# Binding a charged, aromatic surface of cytochrome c oxidase assembly factor 6

This site on cytochrome c oxidase assembly factor 6, from Mucoromycotina, mixes charged side chains with aromatic rings and exposed backbone. A binder has to cover the nonpolar parts while giving each polar group either a partner or access to water.

Target sequence: MTTPVTDKPPTREERKKCWKLRDEYFACLDQLTILDPAIVEKQPERAASCLDKKKHYEDACMASWVCIVISMHMVEYFNKRRVLDERQKQYLKLSEQQSGKK

Starting minibinder, 85 residues: PSDKEIISKLKAIKIEAMSLLAEAKRMSKSEADAFEKKMNNLTIRFMRTHKQISPYNTNLEIKRLVKRIAELIFESLEILDKLLQ

Computed backbone of the complex, before any changes:
Amino acid sequence: MTTPVTDKPPTREERKKCWKLRDEYFACLDQLTILDPAIVEKQPERAASCLDKKKHYEDACMASWVCIVISMHMVEYFNKRRVLDERQKQYLKLSEQQSGKK
Amino acid sequence: PSDKEIISKLKAIKIEAMSLLAEAKRMSKSEADAFEKKMNNLTIRFMRTHKQISPYNTNLEIKRLVKRIAELIFESLEILDKLLQ
């Protein structure tokens, strides 16, 4: 039974579910060597074994009707953060291999 | 309310959200319940202010502020929940 739409922030349990399912989805993508979740949006067949986890992640982080706008930003933020964190690591590694920047 | 009034409210909320993020990064487990109450109060203010924005509003400053406040809230709550793990 779902709770009616209210103007209340998500509970600790709702947040924990979102974090857990996010981590499970990203771990699934790690196993497929897929860094950027945007690839799954464009070509879902490349991550077929992770699509259930993707749905559970998105549903859990977007479930609060109170936070529809907030929840839309939540999934987008985490997807982008994953890519930016990895690209920063790669740029640092490349910078160490090269004598200068252009 | 006018866009100017909404932007003023969102800027105040953003300032508090930034302060709470800094607090989240340094707080201990003993402070977590009080911090969560502050976060819930901020989130309620944010949602109430957001409801005053017309669904047809196209103001880019408002959209930018809404996105930034949401991101600050998510990061702070994730820190809290990881601390309480």

The binder's helix 2 initially meets target D7, P9, R12, R15, V69 and I70. Helix 3 runs from target H73 and Y77 to W19 and the arginines around it. All structures and effects described here come from computation, with no experimental measurement. Mutated positions always belong to the binder.

## The faces of helices 2 and 3

The first variant combines I to G at position 44, F to W at position 46, K to R at position 51 and A to F at position 70. It ranks lower than the starting design. Originally, binder I44 rests on target P9, F46 on target I70 and A70 on target H73. The variant cannot be placed reliably, so crowding by the larger rings and loosening of the helix by glycine are only possibilities.

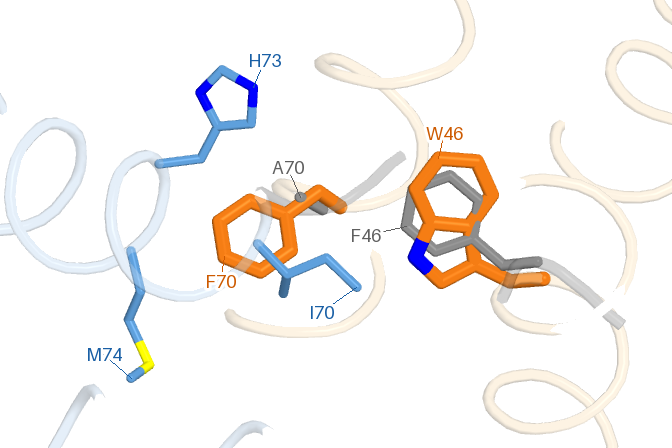
A to F at position 70 and F to W at position 46 near target I70, H73 and M74, with old side chains gray, new ones orange and target residues blue. Throughout, dashed lines are the polar contacts of just the one model drawn; the description keeps to bonds found in a majority of the models.

With E to P at position 36, N to E at position 40 and A to R at position 70, the design scores far below the start. Binder E36 forms salt bridges with target R12 and R15, and N40 lies against target P9. No dependable model of the complex emerges, but proline removes a complementary charge and may distort helix 2.

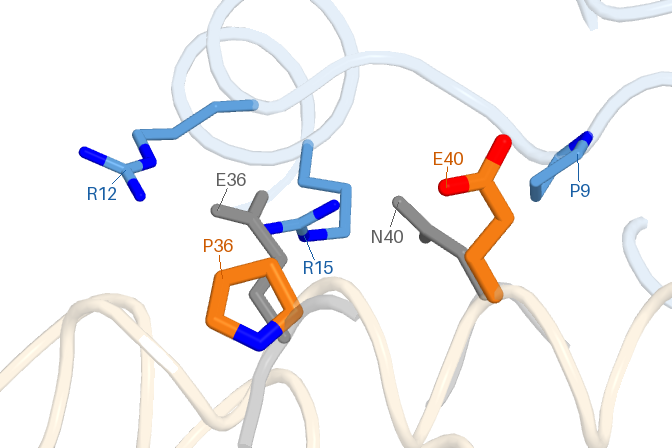
N to E at position 40 and E to P at position 36, overlaid on the earlier pose beside target P9, R12 and R15.

A variant carrying N to E at position 40, A to V at position 70 and L to K at position 84 is predicted to bind more weakly. Binder L84 normally leans on target R12, which could repel a lysine, although the new geometry is uncertain.

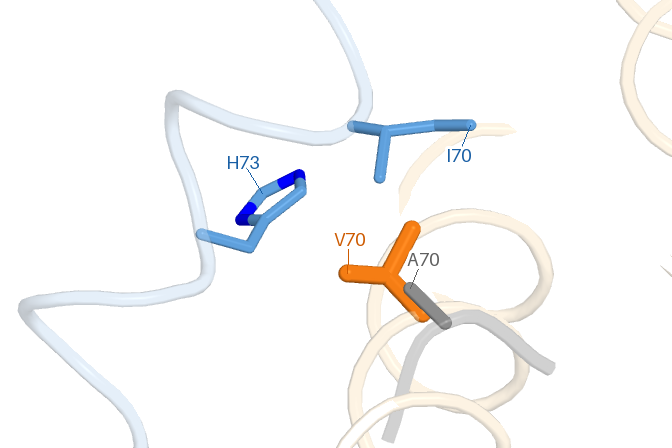
A to V at position 70, with target I70 and H73.

Together, M to K at position 47, L to Q at position 77 and D to W at position 81 are expected to reduce affinity sharply. In the starting design, M47 contacts target D7, L77 contacts target R15, and D81 bonds with both target R15 and W19. The variant's placement is unresolved. Trading nonpolar side chains for polar ones may weaken packing on both helices.

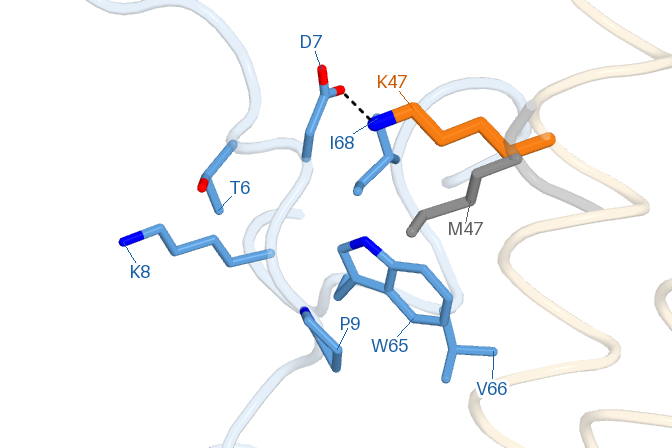
M to K at position 47, near target D7, P9 and W65.

The next variant has E to Y at position 36, K to V at position 51, K to H at position 67 and E to Y at position 78, and it comes out far behind in the prediction. Its contacts cannot be trusted, but neutral replacements cannot keep the salt bridges from binder E36 to target R12 and R15, K51 to target D7, or E78 to target R22 and R81. Lost charge pairing is a plausible cause.

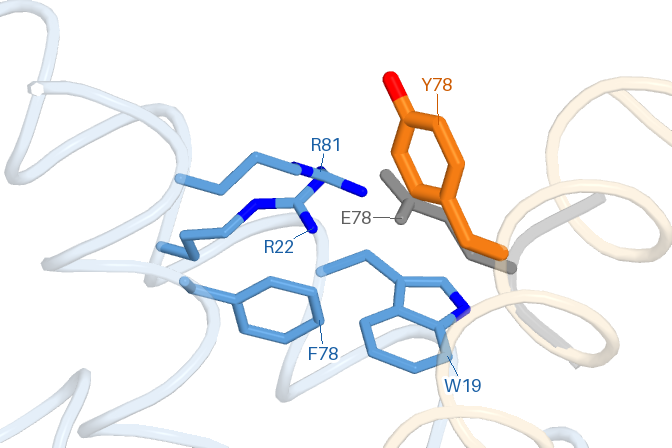
E to Y at position 78, superposed on the earlier pose with target W19, R22, F78 and R81.

## Around target D7, W65 and I70

Combining I to T at position 44, M to L at position 47, K to R at position 51 and I to T at position 69 gives a variant that ranks higher and becomes the running best. Binder position 44 exchanges its contact with target P9 for a hydrogen bond to the backbone of target D7. L47 stays against D7 and also reaches target W65, while R51 preserves the D7 salt bridge. Binder T69 has no consistent target contact. The new hydrogen bond and leucine's fit against the indole may both help. All four mutations carry forward.

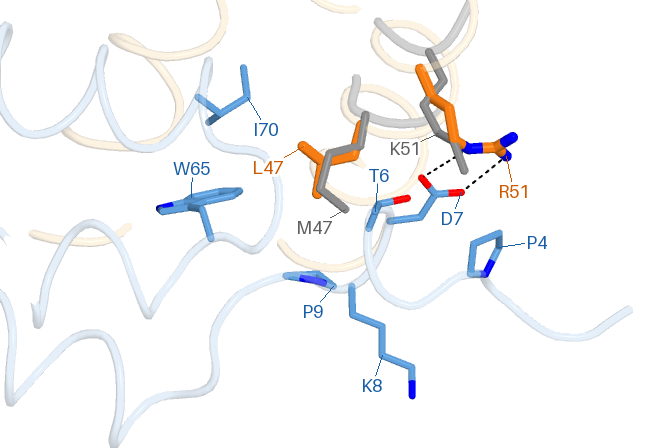
M to L at position 47 and K to R at position 51, near target D7, P9 and W65.

On that background, N to E at position 40, L to A at position 47, F to H at position 74 and E to D at position 78 score far below the running best. Binder F74 ordinarily sits among target W65, I70, H73, M74 and Y77, a largely nonpolar pocket that probably suits histidine less well. Alanine and aspartate also shorten side chains that reach the target. Without a reliable structure, these remain inferences.

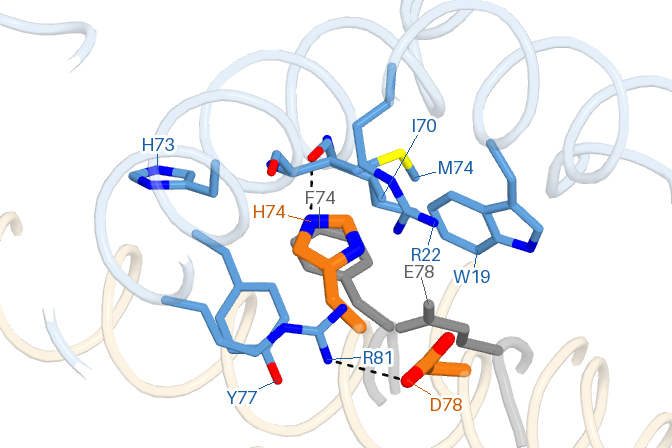
F to H at position 74 and E to D at position 78, with target W19, R22, I70 and Y77.

The variant with L to K at position 47, R to K at position 51 and K to H at position 67 is predicted to bind much more weakly. Binder K47 hydrogen bonds to the backbone of target T6 and K8 but gives up leucine's packing against D7 and W65. K51 keeps the D7 salt bridge, whereas binder H67 loses the one to target E76 and only grazes H73. The added hydrogen bonds apparently do not repay these losses.

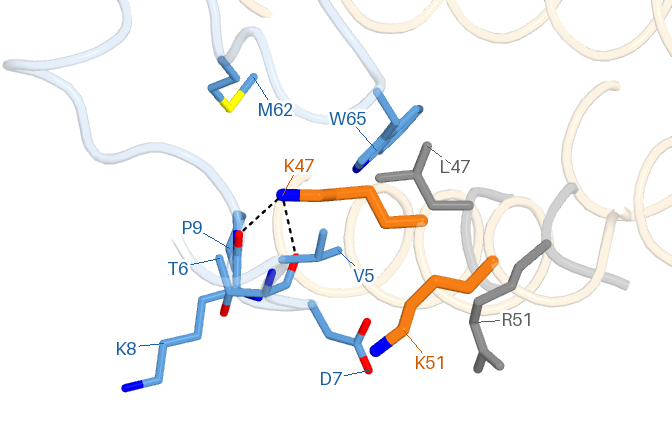
L to K at position 47 and R to K at position 51, near target T6, D7, K8 and W65.

Mutating T to F at position 43, L to T at position 47, R to K at position 48 and L to D at position 80 leaves the design ranked far lower. Binder F43 extends its coverage from target P9 and W65 to D7 and K8, but T47 loses W65 and hardly reaches D7. Binder positions 48 and 80 remain marginal. Elsewhere, binder D33, E36 and N40 lose interactions with target R12, R15 and P9 respectively, suggesting that helix 2 shifts.

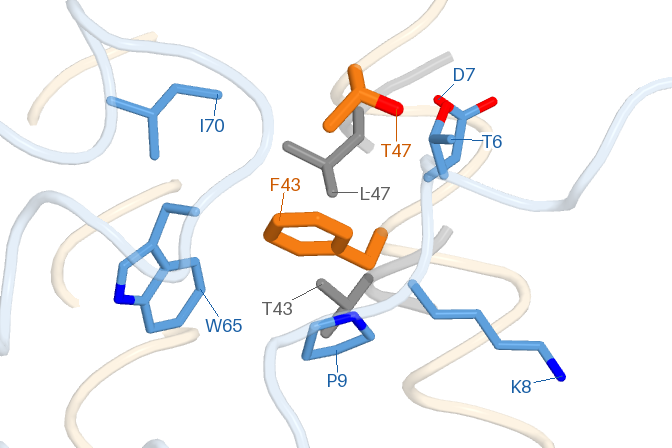
T to F at position 43 and L to T at position 47, beside target D7, K8, P9 and W65.

A large drop in affinity is expected from L to P at position 47, R to S at position 51 and I to F at position 73.

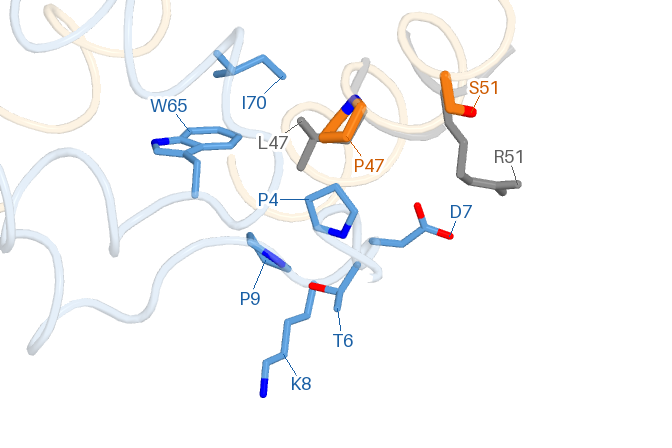
L to P at position 47 and R to S at position 51, with target D7, W65 and I70.

Next come L to R at position 47, R to S at position 51 and F to Y at position 74, which put the design far behind in the prediction. Binder R47 hydrogen bonds to the backbone of target T6 and D7, and Y74 to that of target I70 and M74. However, position 47 leaves target W65, position 74 leaves target Y77, and serine cannot form the D7 salt bridge. The preceding variant shares that last loss: its P47 only brushes W65 and its T44 loses the D7 hydrogen bond, even though its F73 settles against W65. In both, new contacts seem a poor exchange for the established ones.

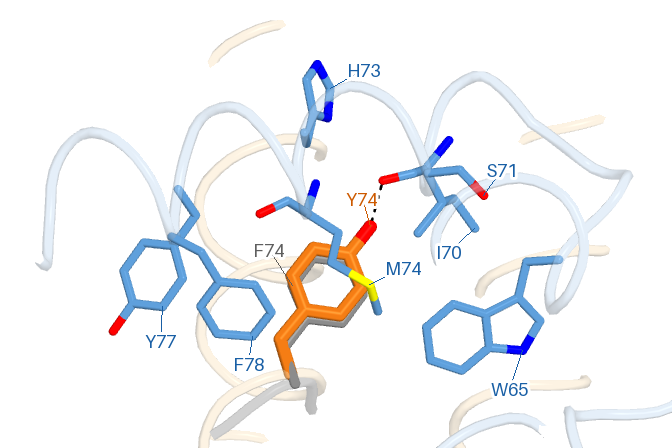
F to Y at position 74, among target W65, I70, H73, M74 and Y77.

## Beside target H73 and P9

With M to I at position 27, R to M at position 68 and A to S at position 70, the variant scores above the running best and replaces it. Binder A70 has no persistent target contact in the previous running best, while S70 rests against target H73. Binder E75 also gains a salt bridge to target R81. Positions 27 and 68 make no steady contact before or after. Serine may suit a narrow space beside the histidine, but its contribution is not isolated.

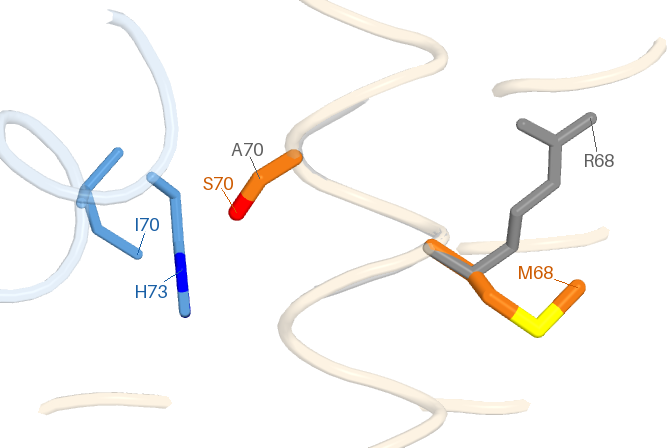
A to S at position 70 and R to M at position 68, with target I70 and H73.

The combination of K to E at position 37, T to I at position 43 and T to D at position 58 ranks about level with the running best and is not kept. Binder I43 covers target P9 and W65 just as threonine does, and the other two positions have no regular partner. Binder E75 loses its bonds to target Y77 and R81 with little net effect.

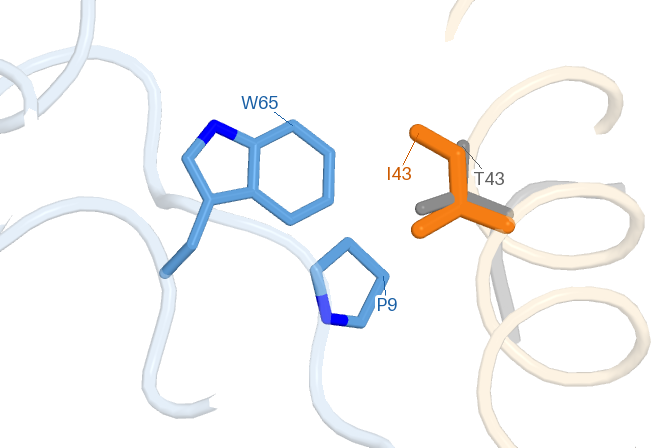
T to I at position 43, beside target P9 and W65.

## The basic helix around target W19

Introducing H to V at position 50, D to E at position 81 and L to Q at position 84 is expected to reduce affinity. Binder V50 loses target V69, and Q84 scarcely reaches target R12. The longer acid at position 81 moves its salt bridge from target R15 to R12, while binder D33 and E36 lose theirs to R12. The glutamate may be competing for an arginine that already has partners.

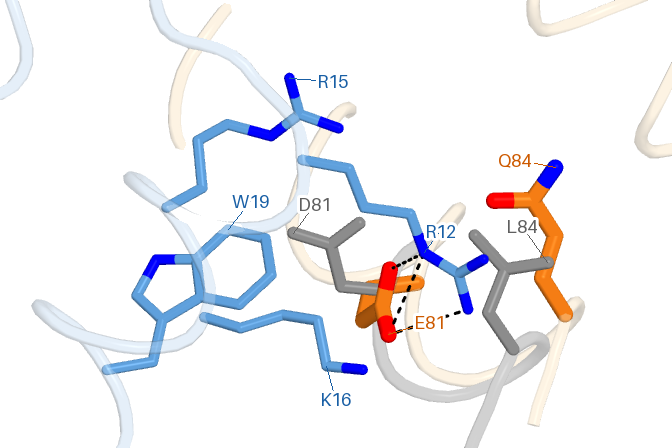
D to E at position 81 and L to Q at position 84, facing target R12, R15, K16 and W19.

A variant with T to I at position 43, L to I at position 60 and D to M at position 81 is predicted to bind more tightly and becomes the running best. Binder M81 gives up aspartate's polar bonds and lies along target R15, K16 and W19. Binder L77 now also contacts W19, and E78 takes over the hydrogen bond to it, although E75 again loses its bonds. I43 keeps the same partners, and I60 has none. Because isoleucine at position 43 also appears in a neutral variant, methionine is the likelier contributor, perhaps by covering the indole and the hydrocarbon stems of the basic residues.

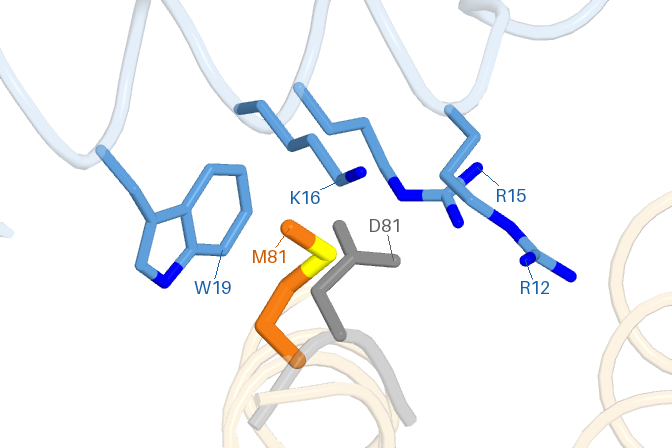
D to M at position 81, facing target R12, R15, K16 and W19.

## Helix 2 and the target's N-terminal segment

Taken together, N to V at position 40, R to K at position 51 and E to K at position 71 rank far lower. Binder V40 and K71 retain only faint contact with target P9 and Y77 respectively. K51 still pairs with target D7 but lacks arginine's hydrogen bond to T6, and binder T44 and R48 both lose their bonds to D7. The polar network there appears to loosen as a whole.

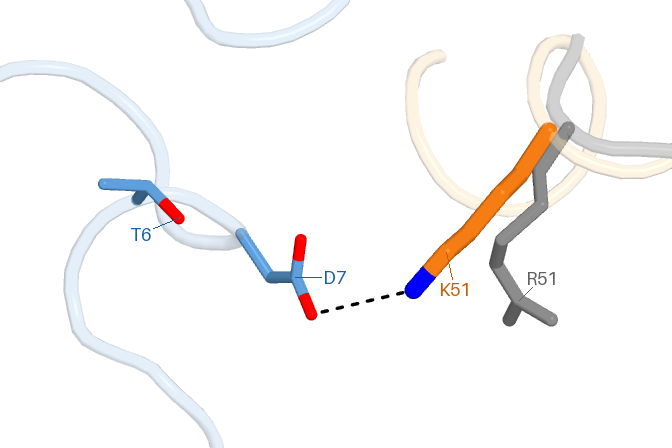
R to K at position 51, with target T6 and D7.

With E to S at position 36, L to P at position 47 and L to M at position 84, the variant scores far below the running best. Serine cannot replace the salt bridges from binder E36 to target R12 and R15. Proline removes the leucine that covers target D7 and W65 and may kink the helix. The resulting arrangement is too uncertain to confirm either explanation.

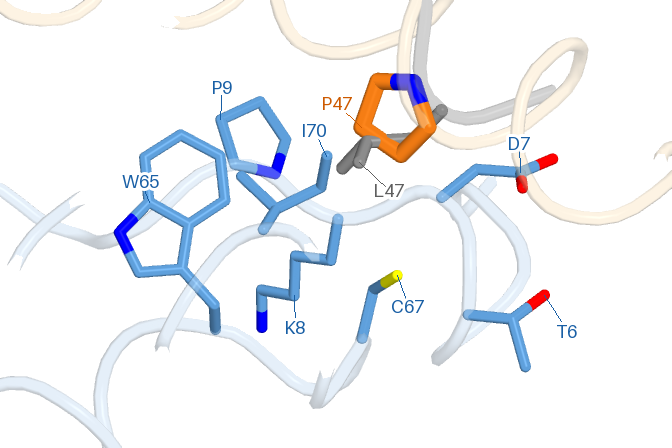
L to P at position 47, laid over the earlier pose near target D7, P9 and W65.

## What the interface asks of a binder

The best design overall is the variant that adds I43, I60 and M81 to the previously retained I27, T44, L47, R51, M68, T69 and S70. It ranks far higher than the start, and its interface is predicted with confidence.

Final sequence: PSDKEIISKLKAIKIEAMSLLAEAKRISKSEADAFEKKMNNLITRFLRTHRQISPYNTNIEIKRLVKMTSELIFESLEILMKLLQ

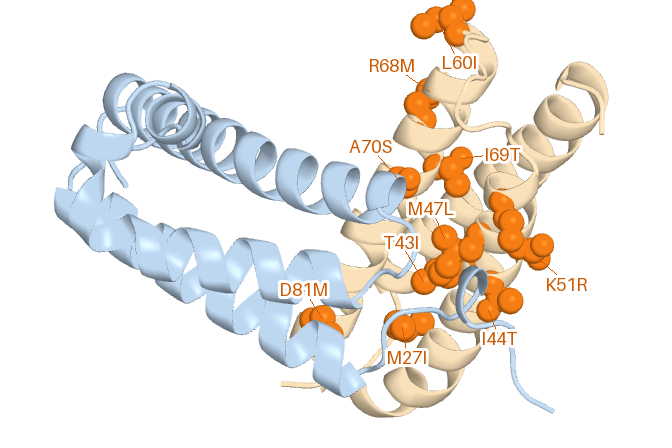
The final complex, with the target pale blue, the binder pale orange and side chains that differ from the start as orange spheres.

Every variant carries several mutations, so preferences at single positions are inferred. On binder helix 2, the predictions favor leucine at position 47 against target D7 and W65, surrounded by T44, R48 and R51 as polar partners for D7. Threonine or isoleucine at position 43 joins N40 over target P9, and acids at positions 33 and 36 meet the target's R12 and R15 patch.

On helix 3, they favor phenylalanine at position 74 in the pocket between target W65 and Y77, a small residue at position 70, and lysine at position 67 near target E76. Glutamate at position 78 serves target W19 and R22, while nonpolar side chains at positions 77, 81 and 84 cover the basic helix.

The predictions disfavor combinations that put proline in helix 2, short or charged residues at position 47, or bulk at position 70, and those that strip the charged partners from target D7, R12 or R22.